Client: Which surface of the target does my nanobody cover? The target is a helix-turn-helix protein from Chromobacteriaceae, possibly just one domain of it.

Target sequence: MEQQARKAPSPTGQVGEVLNLLRQHAKSGKPLYSLTLTGNYSIPEAASRIHELRGMGFNIISVIHSAVYFRGKERRRVAQYVLGTPEWPRPGYGKVEEAA

Starting nanobody: QVQLQESGGGLVQAGGSLRLSCAASGSLSNVYMMGWYRQAPGKQRELVAAIINGVLIVYANSVKGRFTISRDNAANTVYLQMNSLKPEDTAVYYCNVGLLTGRLTGKGYWGQGTQVTVSS

This is the structural model for those sequences.
């Protein structure tokens, strides 16, 4: 029997929380910065949560801004995380097996 | 339903230029992302460039400074200007359009692909 993993994982905890925020910010159009995750949502290891989501096959694009305003102050070299399309699986995920 | 019409691929010598176009039509509400992926033989499909929420532009590191993505807002058409082409840019280039729909954020539509071949 073939395993057709056509359904995205449903992570929980802070990993699931970050995924839900990515979805919400995609709809709202408001940027989701690394600073947003740590400062507004108390997720101190934002980059690790993004890494975990990518490991599950989610299509998360990083954009590094040289400067942004956050809470009225200029912040430098700030990552913005963006959910790409398709959201899951990202193109090429899980396809390394069949070079035949 | 979204239909994508790609054009502009072909054979070009290294150092040359090509411009890809992708016109989107059909049921186009809430366009979230328009962009380009590419796939070389034996490699995974990779993002080349995208315009997200109409304003955020992203490039793969390998193409920054050489490729420029742009969009005709009225025509739902996205372009990829490819300058200073290298043999490693050889691939099938795919247009990708993503819509925001309910719980299916990020559902994507793909073009048929257009071959770009850069000879040395």
């Amino acid at each position: 029997m073939e395993q057709q993993a056509r359904k995205a994982p449903s992570p929980t905890g802070q990993v699931g929380e970050v995924l839900n925020l990515l979805r919400q910010h995609a709809k709202s159009g408001k940027p989701l910065y690394s600073l947003t995750l740590t400062g507004n949502y108390s997720i101190p290891e934002a980059a690790s949560r993004i890494h975990e989501l990518r490991g599950m096959g989610f299509n998360i694009i990083s954009v590094i801004h040289s400067a942004v305003y956050f809470r009225g102050k200029e912040r430098r070299r700030v990552a913005q995380y963006v959910l790409g399309t398709p959201e899951w699986p990202r193109p090429g995920y899980g396809k390394v097996e069949e070079a035949a | 339903q979204v239909q994508l019409q790609e054009s502009g691929g072909g054979l070009v010598q290294a150092g040359g230029s090509l411009r890809l176009s992708c016109a989107a039509s059909g049921s186009l509400s809430n366009v979230y992302m328009m962009g380009w992926y590419r796939q070389a033989p034996g490699k995974q499909r990779e993002l080349v460039a995208a315009i997200i929420n109409g304003v955020l532009i992203v490039y793969a590191n390998s193409v920054k400074g050489r490729f420029t993505i742009s969009r005709d807002n009225a025509a739902n058409t996205v372009y990829l200007q490819m300058n200073s082409l290298k043999p490693e840019d050889t691939a099938v280039y795919y247009c990708n359009v993503g819509l925001l729909t309910g719980r299916l954020t990020g559902k994507g539509y793909w073009g048929q692909g257009t071959q770009v071949t850069v000879s040395s």

Consultant: It covers a helical patch around Ala26 and Lys27, strand residues including Ile61, Val63 and Leu83, and the loop running on from Gly84. Numbering is sequential along each chain, not an antibody scheme. All structures here, and all verdicts on whether binding rises, falls or holds, are computed rather than measured. Each step is compared with the template, the best design up to that point.

Client: What does V58W in CDR2 do?

Consultant: It is predicted to boost binding. Val58 touches only the target's Ile61, while tryptophan also reaches Val63 and hydrogen-bonds to the Ser62 backbone. A broad ring with a hydrogen-bond donor seems to suit this strand. Trp58 enters the template.

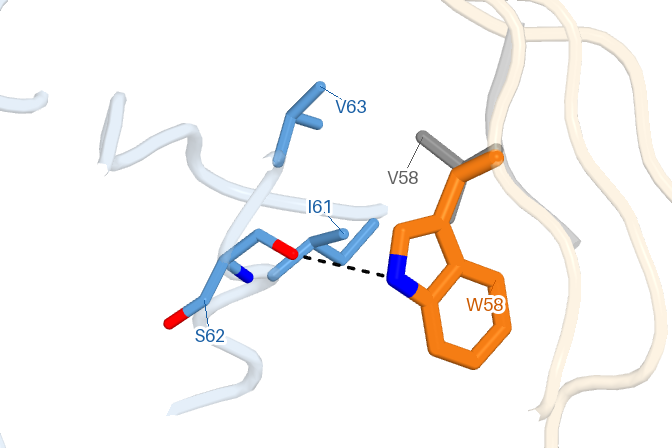
V58W beside the target's Ile61, Ser62 and Val63, with the old side chain gray, the new one orange and target residues blue. Only one of the repeated predictions is pictured each time, with dashes for its possible hydrogen bonds; a bond that most other predictions lack is treated as absent in the text.

Client: And M33S/N96I, in CDR1 and CDR3?

Consultant: The pair ranks far worse, with no reliable pose. In the template, Met33 lies against the target's Ile61, Gly84 and Thr85, and Asn96 hydrogen-bonds to Thr85. Serine offers less surface and isoleucine's side chain cannot make that bond, so either could be responsible.

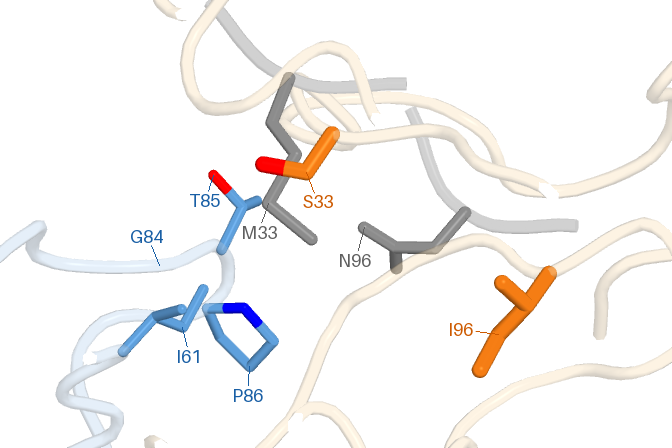
M33S/N96I with the target's Ile61, Gly84, Thr85 and Pro86.

Client: How does Y32W/W58F fare?

Consultant: It is predicted to diminish binding sharply, and the complex becomes uncertain. Both positions stay aromatic, but Tyr32 in CDR1 normally meets the target's Ala26, Leu83 and Thr85 and hydrogen-bonds to the Leu83 backbone. Tryptophan may fit poorly there, while Phe58 lacks a donor for Ser62.

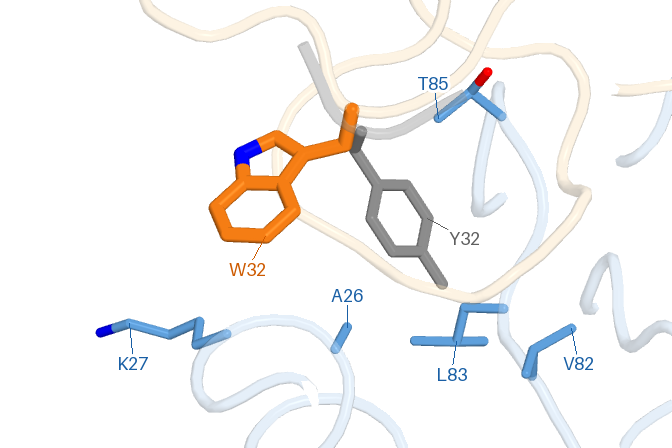
Y32W laid onto the template's pose, near the target's Ala26, Leu83 and Thr85.

Client: What about V97S in CDR3?

Consultant: It ranks far worse and cannot be placed with confidence. Val97 only grazes the target's Thr85, so its contacts don't explain this. It may support the nanobody's own structure in a way that small, polar serine cannot.

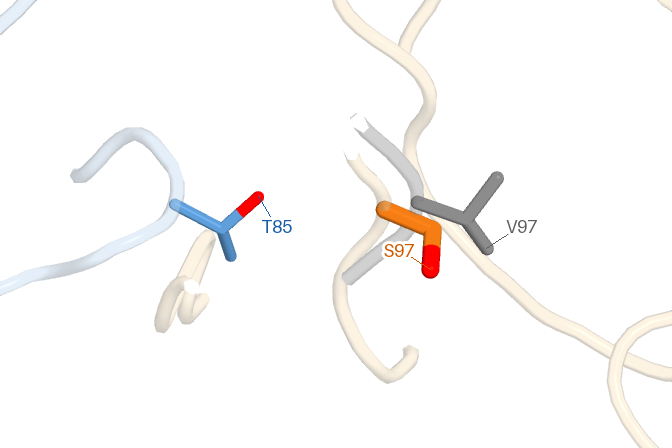
V97S laid onto the template's pose, beside the target's Thr85.

Client: What happens with M33F?

Consultant: Predicted binding gets a boost. Phenylalanine gives up methionine's contact with the target's Ile61 but stays against Gly84 and Thr85, where a flat ring may fit well over the exposed backbone. Elsewhere, the binder's Leu56 reaches Gln80, Gly106 gains a backbone-to-backbone hydrogen bond with Glu87, and Asn96 trades its Thr85 bond for simple contact. Phe33 is carried forward.

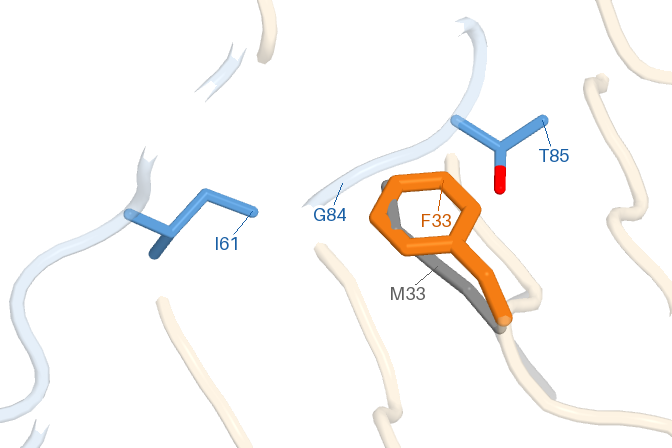
M33F with the target's Ile61, Gly84 and Thr85.

Client: And Y32W/F33H on that template?

Consultant: This step ranks far worse, leaving no dependable pose. It replaces both the tyrosine bonded to the target's Leu83 and the ring over Gly84 and Thr85. Trp32 also appeared in an earlier large setback, but never alone, so its share is unknown.

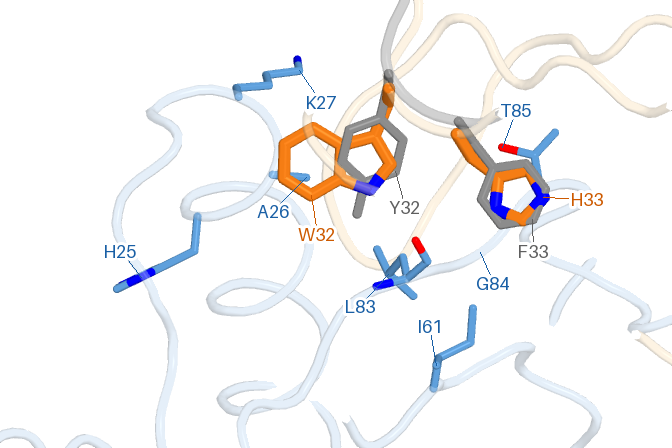
Y32W/F33H laid onto the template's pose, near the target's Ala26, Leu83, Gly84 and Thr85.

Client: What does L56T in CDR2 bring?

Consultant: It is predicted to diminish binding. Leu56 reaches the target's Gln80, whereas threonine touches Val63 instead. The binder's Phe33 picks up Ile61 and Asn96 regains its Thr85 bond, but that is not enough. A longer, nonpolar side chain probably covers these strands better.

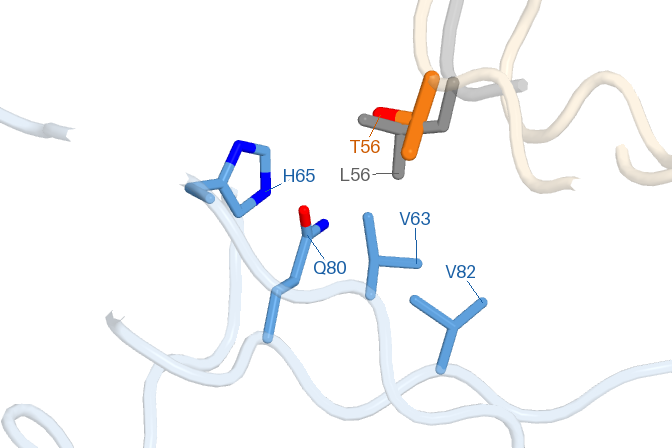
L56T among the target's Val63, His65, Gln80 and Val82.

Client: How about G106D in CDR3?

Consultant: Predicted binding is essentially unchanged. Glycine's backbone bond to the target's Glu87 gives way to glancing contact with Pro86 and Glu87, while the binder's Asn96 again hydrogen-bonds to Thr85. Loss and gain may cancel. The template keeps Gly106.

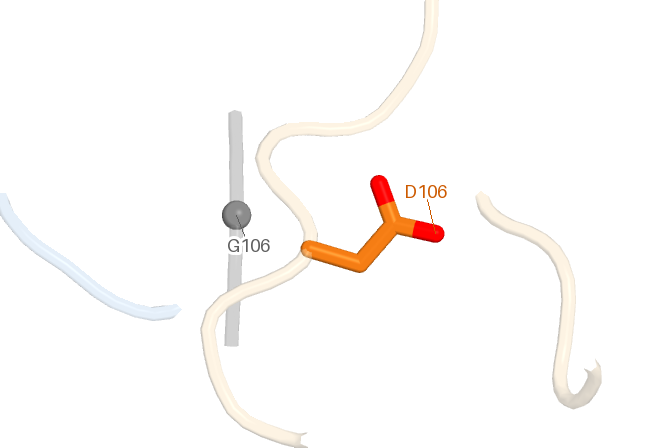
G106D, with no target residue close enough to be drawn.

Client: What is the result of L104S/T105V, also in CDR3?

Consultant: Together they rank better. Leu104 lies against the target's Lys27, while serine meets Arg23. Thr105 only brushes Glu87, but valine nestles against Leu83, Thr85 and Glu87 and bonds to Glu87 through its backbone. Swapping a hydroxyl for a methyl may help the loop settle, though neither mutation can take the credit alone. The binder also gains hydrogen bonds from Asn96 to Thr85 and from the Gly102 backbone to Lys27, and Lys107 contacts Pro86. Both mutations join the template.

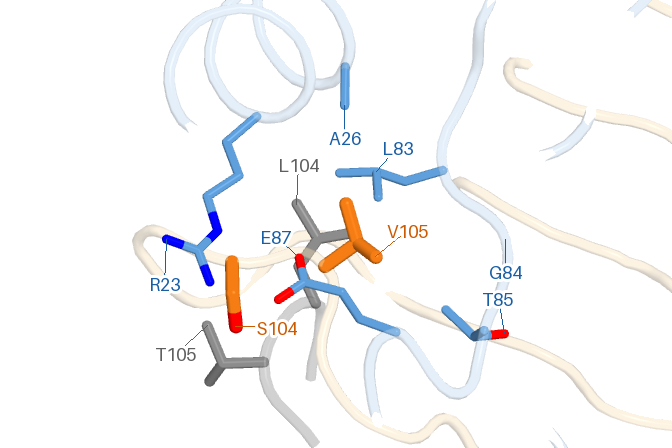
L104S/T105V with the old binder laid onto the new pose, near the target's Arg23, Leu83, Thr85 and Glu87.

Client: And S104R/K107L in the same loop?

Consultant: Binding is predicted to diminish greatly, and no credible pose emerges. Arginine could bring a like charge near the target's Arg23, which Ser104 touches. Lys107 rests on Pro86 and hydrogen-bonds to the Trp88 backbone, a bond leucine's side chain cannot supply. Either might matter.

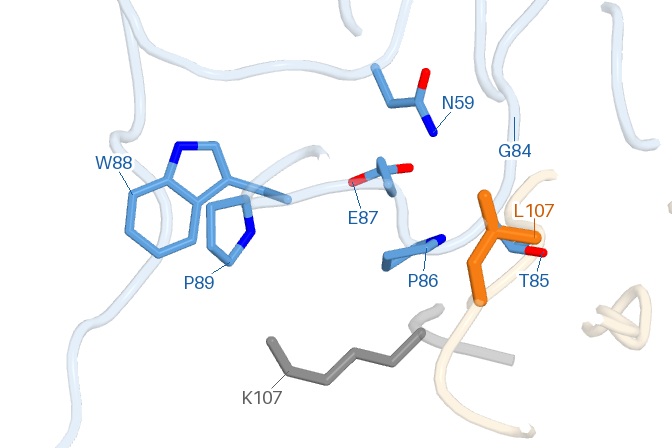
K107L laid onto the template's pose, near the target's Pro86, Glu87 and Trp88.

Client: What does F33H do alone?

Consultant: It ranks worse. Histidine keeps the target's Thr85 but loses Gly84; the binder's Asn96 also lets go of Thr85, and Val105 no longer lies against Glu87. The smaller, more polar ring seems a poorer cover for this spot.

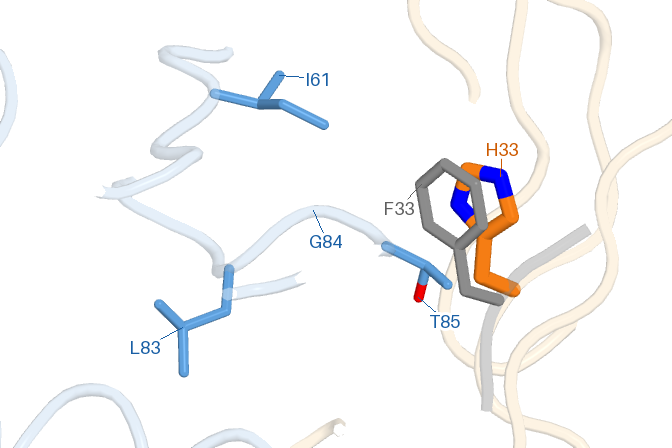
F33H with the target's Ile61, Leu83, Gly84 and Thr85.

Client: And F33A?

Consultant: That ranks far worse. Alanine makes no lasting contact where phenylalanine covers the target's Gly84 and Thr85. The pose shifts, and framework Gln44 loses the target's Lys95 and Glu97. The ring may therefore help position the whole nanobody.

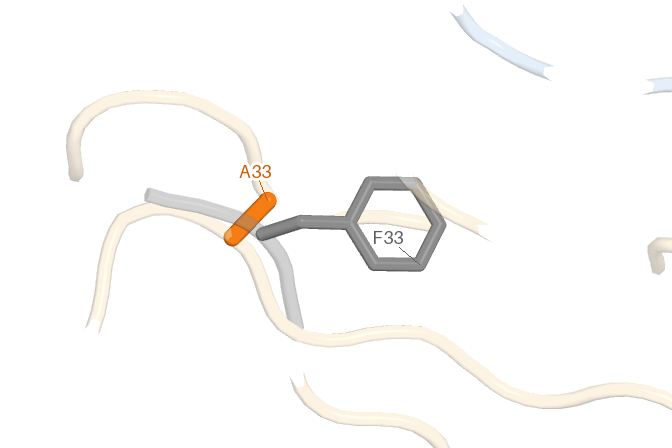
F33A with the old binder laid onto the new pose and no target residue close enough to be drawn.

Client: Where does F33M/W58V land?

Consultant: It is predicted to diminish binding. Both positions return to their starting residues: Met33 holds the target's Gly84 but not Thr85, and Val58 keeps Ile61 without Val63 or the Ser62 bond. This agrees with the separate gains from each aromatic earlier.

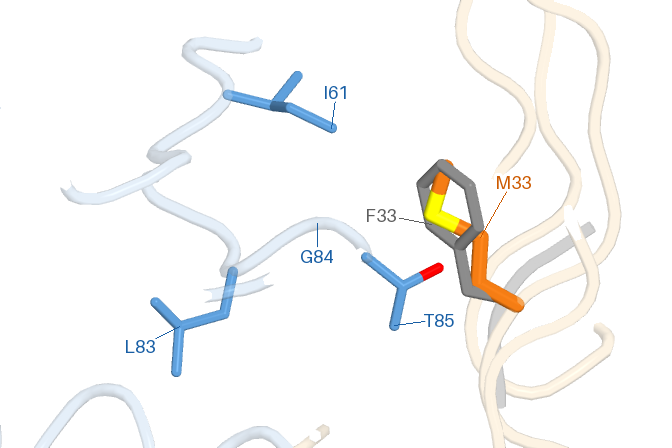
F33M with the target's Ile61, Leu83, Gly84 and Thr85.

Client: What about F33M/V105T?

Consultant: This pair ranks worse. Methionine keeps the target's Gly84 and Thr85 and adds Ile61. Thr105 retains Leu83 and the backbone bond to Glu87, and adds a side-chain bond there, but loses valine's close fit against Thr85 and Glu87. The binder's Leu56, Leu100 and Ser104 slip off Val82, Ala26 and Arg23, respectively. An extra hydrogen bond need not improve a design, though the mutations' effects can't be separated here.

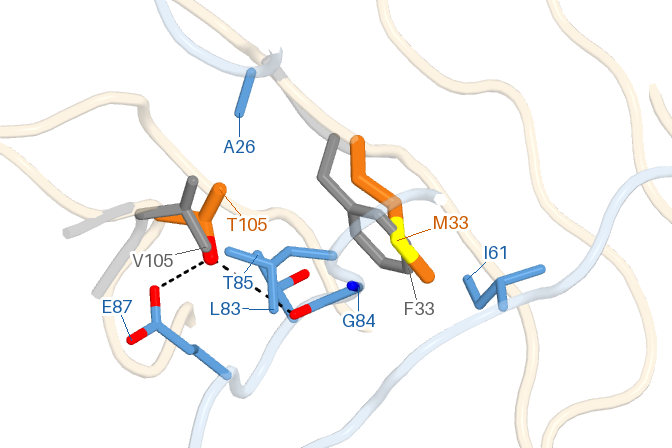
F33M/V105T with the target's Ile61, Leu83, Gly84, Thr85 and Glu87.

Client: How does G106Y do?

Consultant: Predicted binding diminishes. Tyrosine lies against the target's Leu83 and Glu87, but glycine's backbone bond to Glu87 disappears. The binder's Leu100, Ser104 and Val105 also lose Ala26, Arg23 and Thr85, respectively, suggesting that the bulky ring unsettles CDR3.

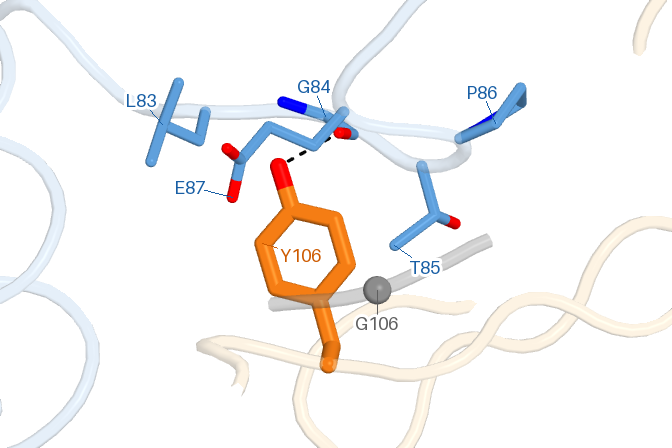
G106Y beside the target's Leu83 and the loop from Gly84 to Glu87.

Client: And Y32A in CDR1?

Consultant: It ranks far worse, and the nanobody adopts a different pose. Tyrosine spans the target's Ala26 and Leu83 and bonds to the Leu83 backbone; alanine ends up against Ile61 instead. This single mutation suggests that Tyr32 anchors the binder between helix and strand.

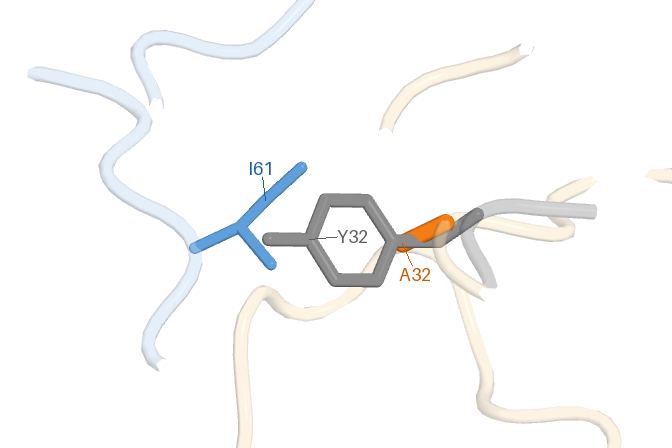
Y32A with the old binder laid onto the new pose, beside the target's Ile61.

Client: What comes of G106K?

Consultant: It is predicted to diminish binding severely. Lysine might seem a natural partner for the target's Glu87, yet it finds no stable contact and glycine's backbone bond is lost. The pose moves, parting the binder's Gln44 from Glu97 and Trp58 from Val63, and breaking Asn96's bond to Thr85. Since aspartate was tolerated on an earlier template, size may matter more here than charge pairing.

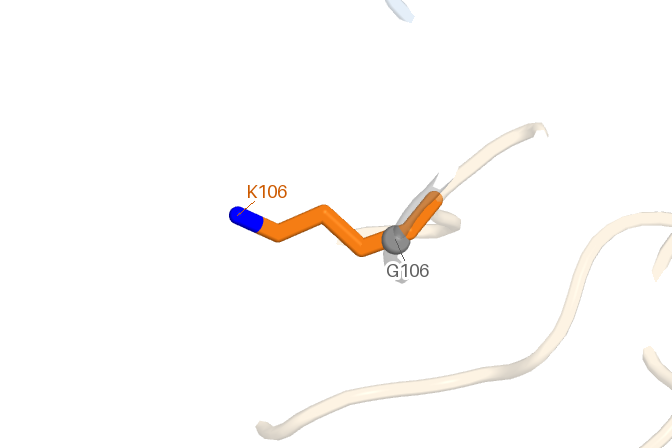
G106K with the old binder laid onto the new pose and no target residue close enough to be drawn.

Client: How does F33S compare?

Consultant: It ranks worse. Serine hydrogen-bonds to the target's Thr85 instead of covering Gly84 and Thr85, while the binder's Asn96 loses its own Thr85 bond and Val105 loosens against Glu87. The new bond may explain why serine costs less than alanine, but it does not replace the ring.

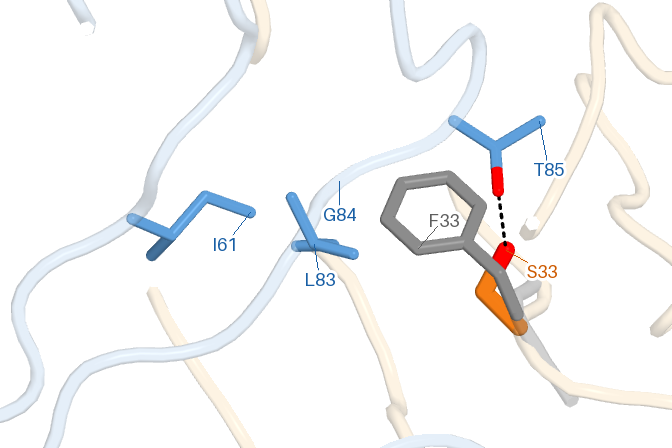
F33S with the target's Ile61, Leu83, Gly84 and Thr85.

Client: And Y32I/V105N?

Consultant: That step ranks far worse, with no trustworthy pose. Isoleucine lacks the ring and hydroxyl that tyrosine presents to the target's Ala26 and Leu83, and asparagine puts a polar amide where valine meets Leu83, Thr85 and Glu87. Either or both could be the cause.

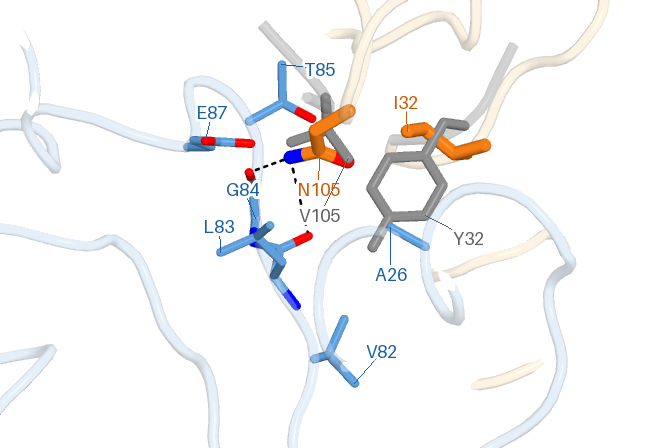
Y32I/V105N with the target's Ala26, Leu83, Thr85 and Glu87.

Client: Which design is best overall?

Consultant: The one carrying M33F/V58W/L104S/T105V. It ranks far better than the start, and its interface is predicted with confidence.

Final nanobody: QVQLQESGGGLVQAGGSLRLSCAASGSLSNVYFMGWYRQAPGKQRELVAAIINGVLIWYANSVKGRFTISRDNAANTVYLQMNSLKPEDTAVYYCNVGLLTGRSVGKGYWGQGTQVTVSS

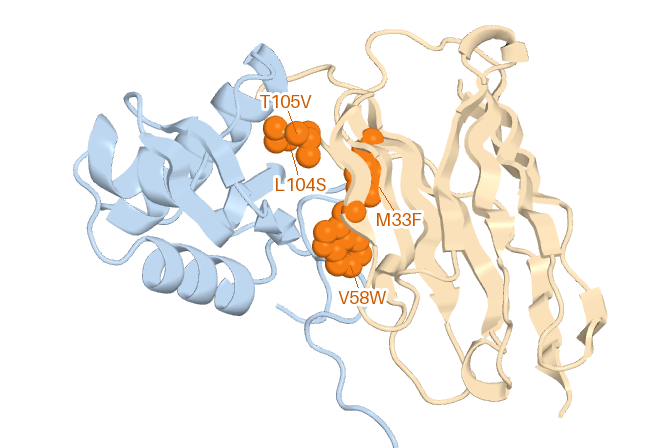
The whole final complex, with the target pale blue, the binder pale orange and side chains that differ from the start as orange spheres.

Client: So what does this target want from a binder?

Consultant: The predictions favor aromatics at three binder positions: Tyr32 across the target's Ala26 and Leu83, Phe33 over Gly84 and Thr85, and Trp58 along Ile61 to Val63. Nearby, leucine suits position 56 better than threonine.

In CDR3, they favor Ser104 and Val105 as a pair, valine at 97, and glycine at 106, whose backbone bonds to the target's Glu87. Asn96 and Lys107 bond to Thr85 and Trp88, though neither was changed alone. Framework Tyr37, Gln44, Arg45, Leu47 and Trp110 extend the interface, mostly along the target's loop around Pro91, but remain untested.

The predictions disfavor shrinking position 32, putting small or polar residues at 33, serine at 97, and tyrosine or lysine at 106. Across this surface, they favor well-fitted, largely nonpolar side chains supported by hydrogen bonds to the target's backbone.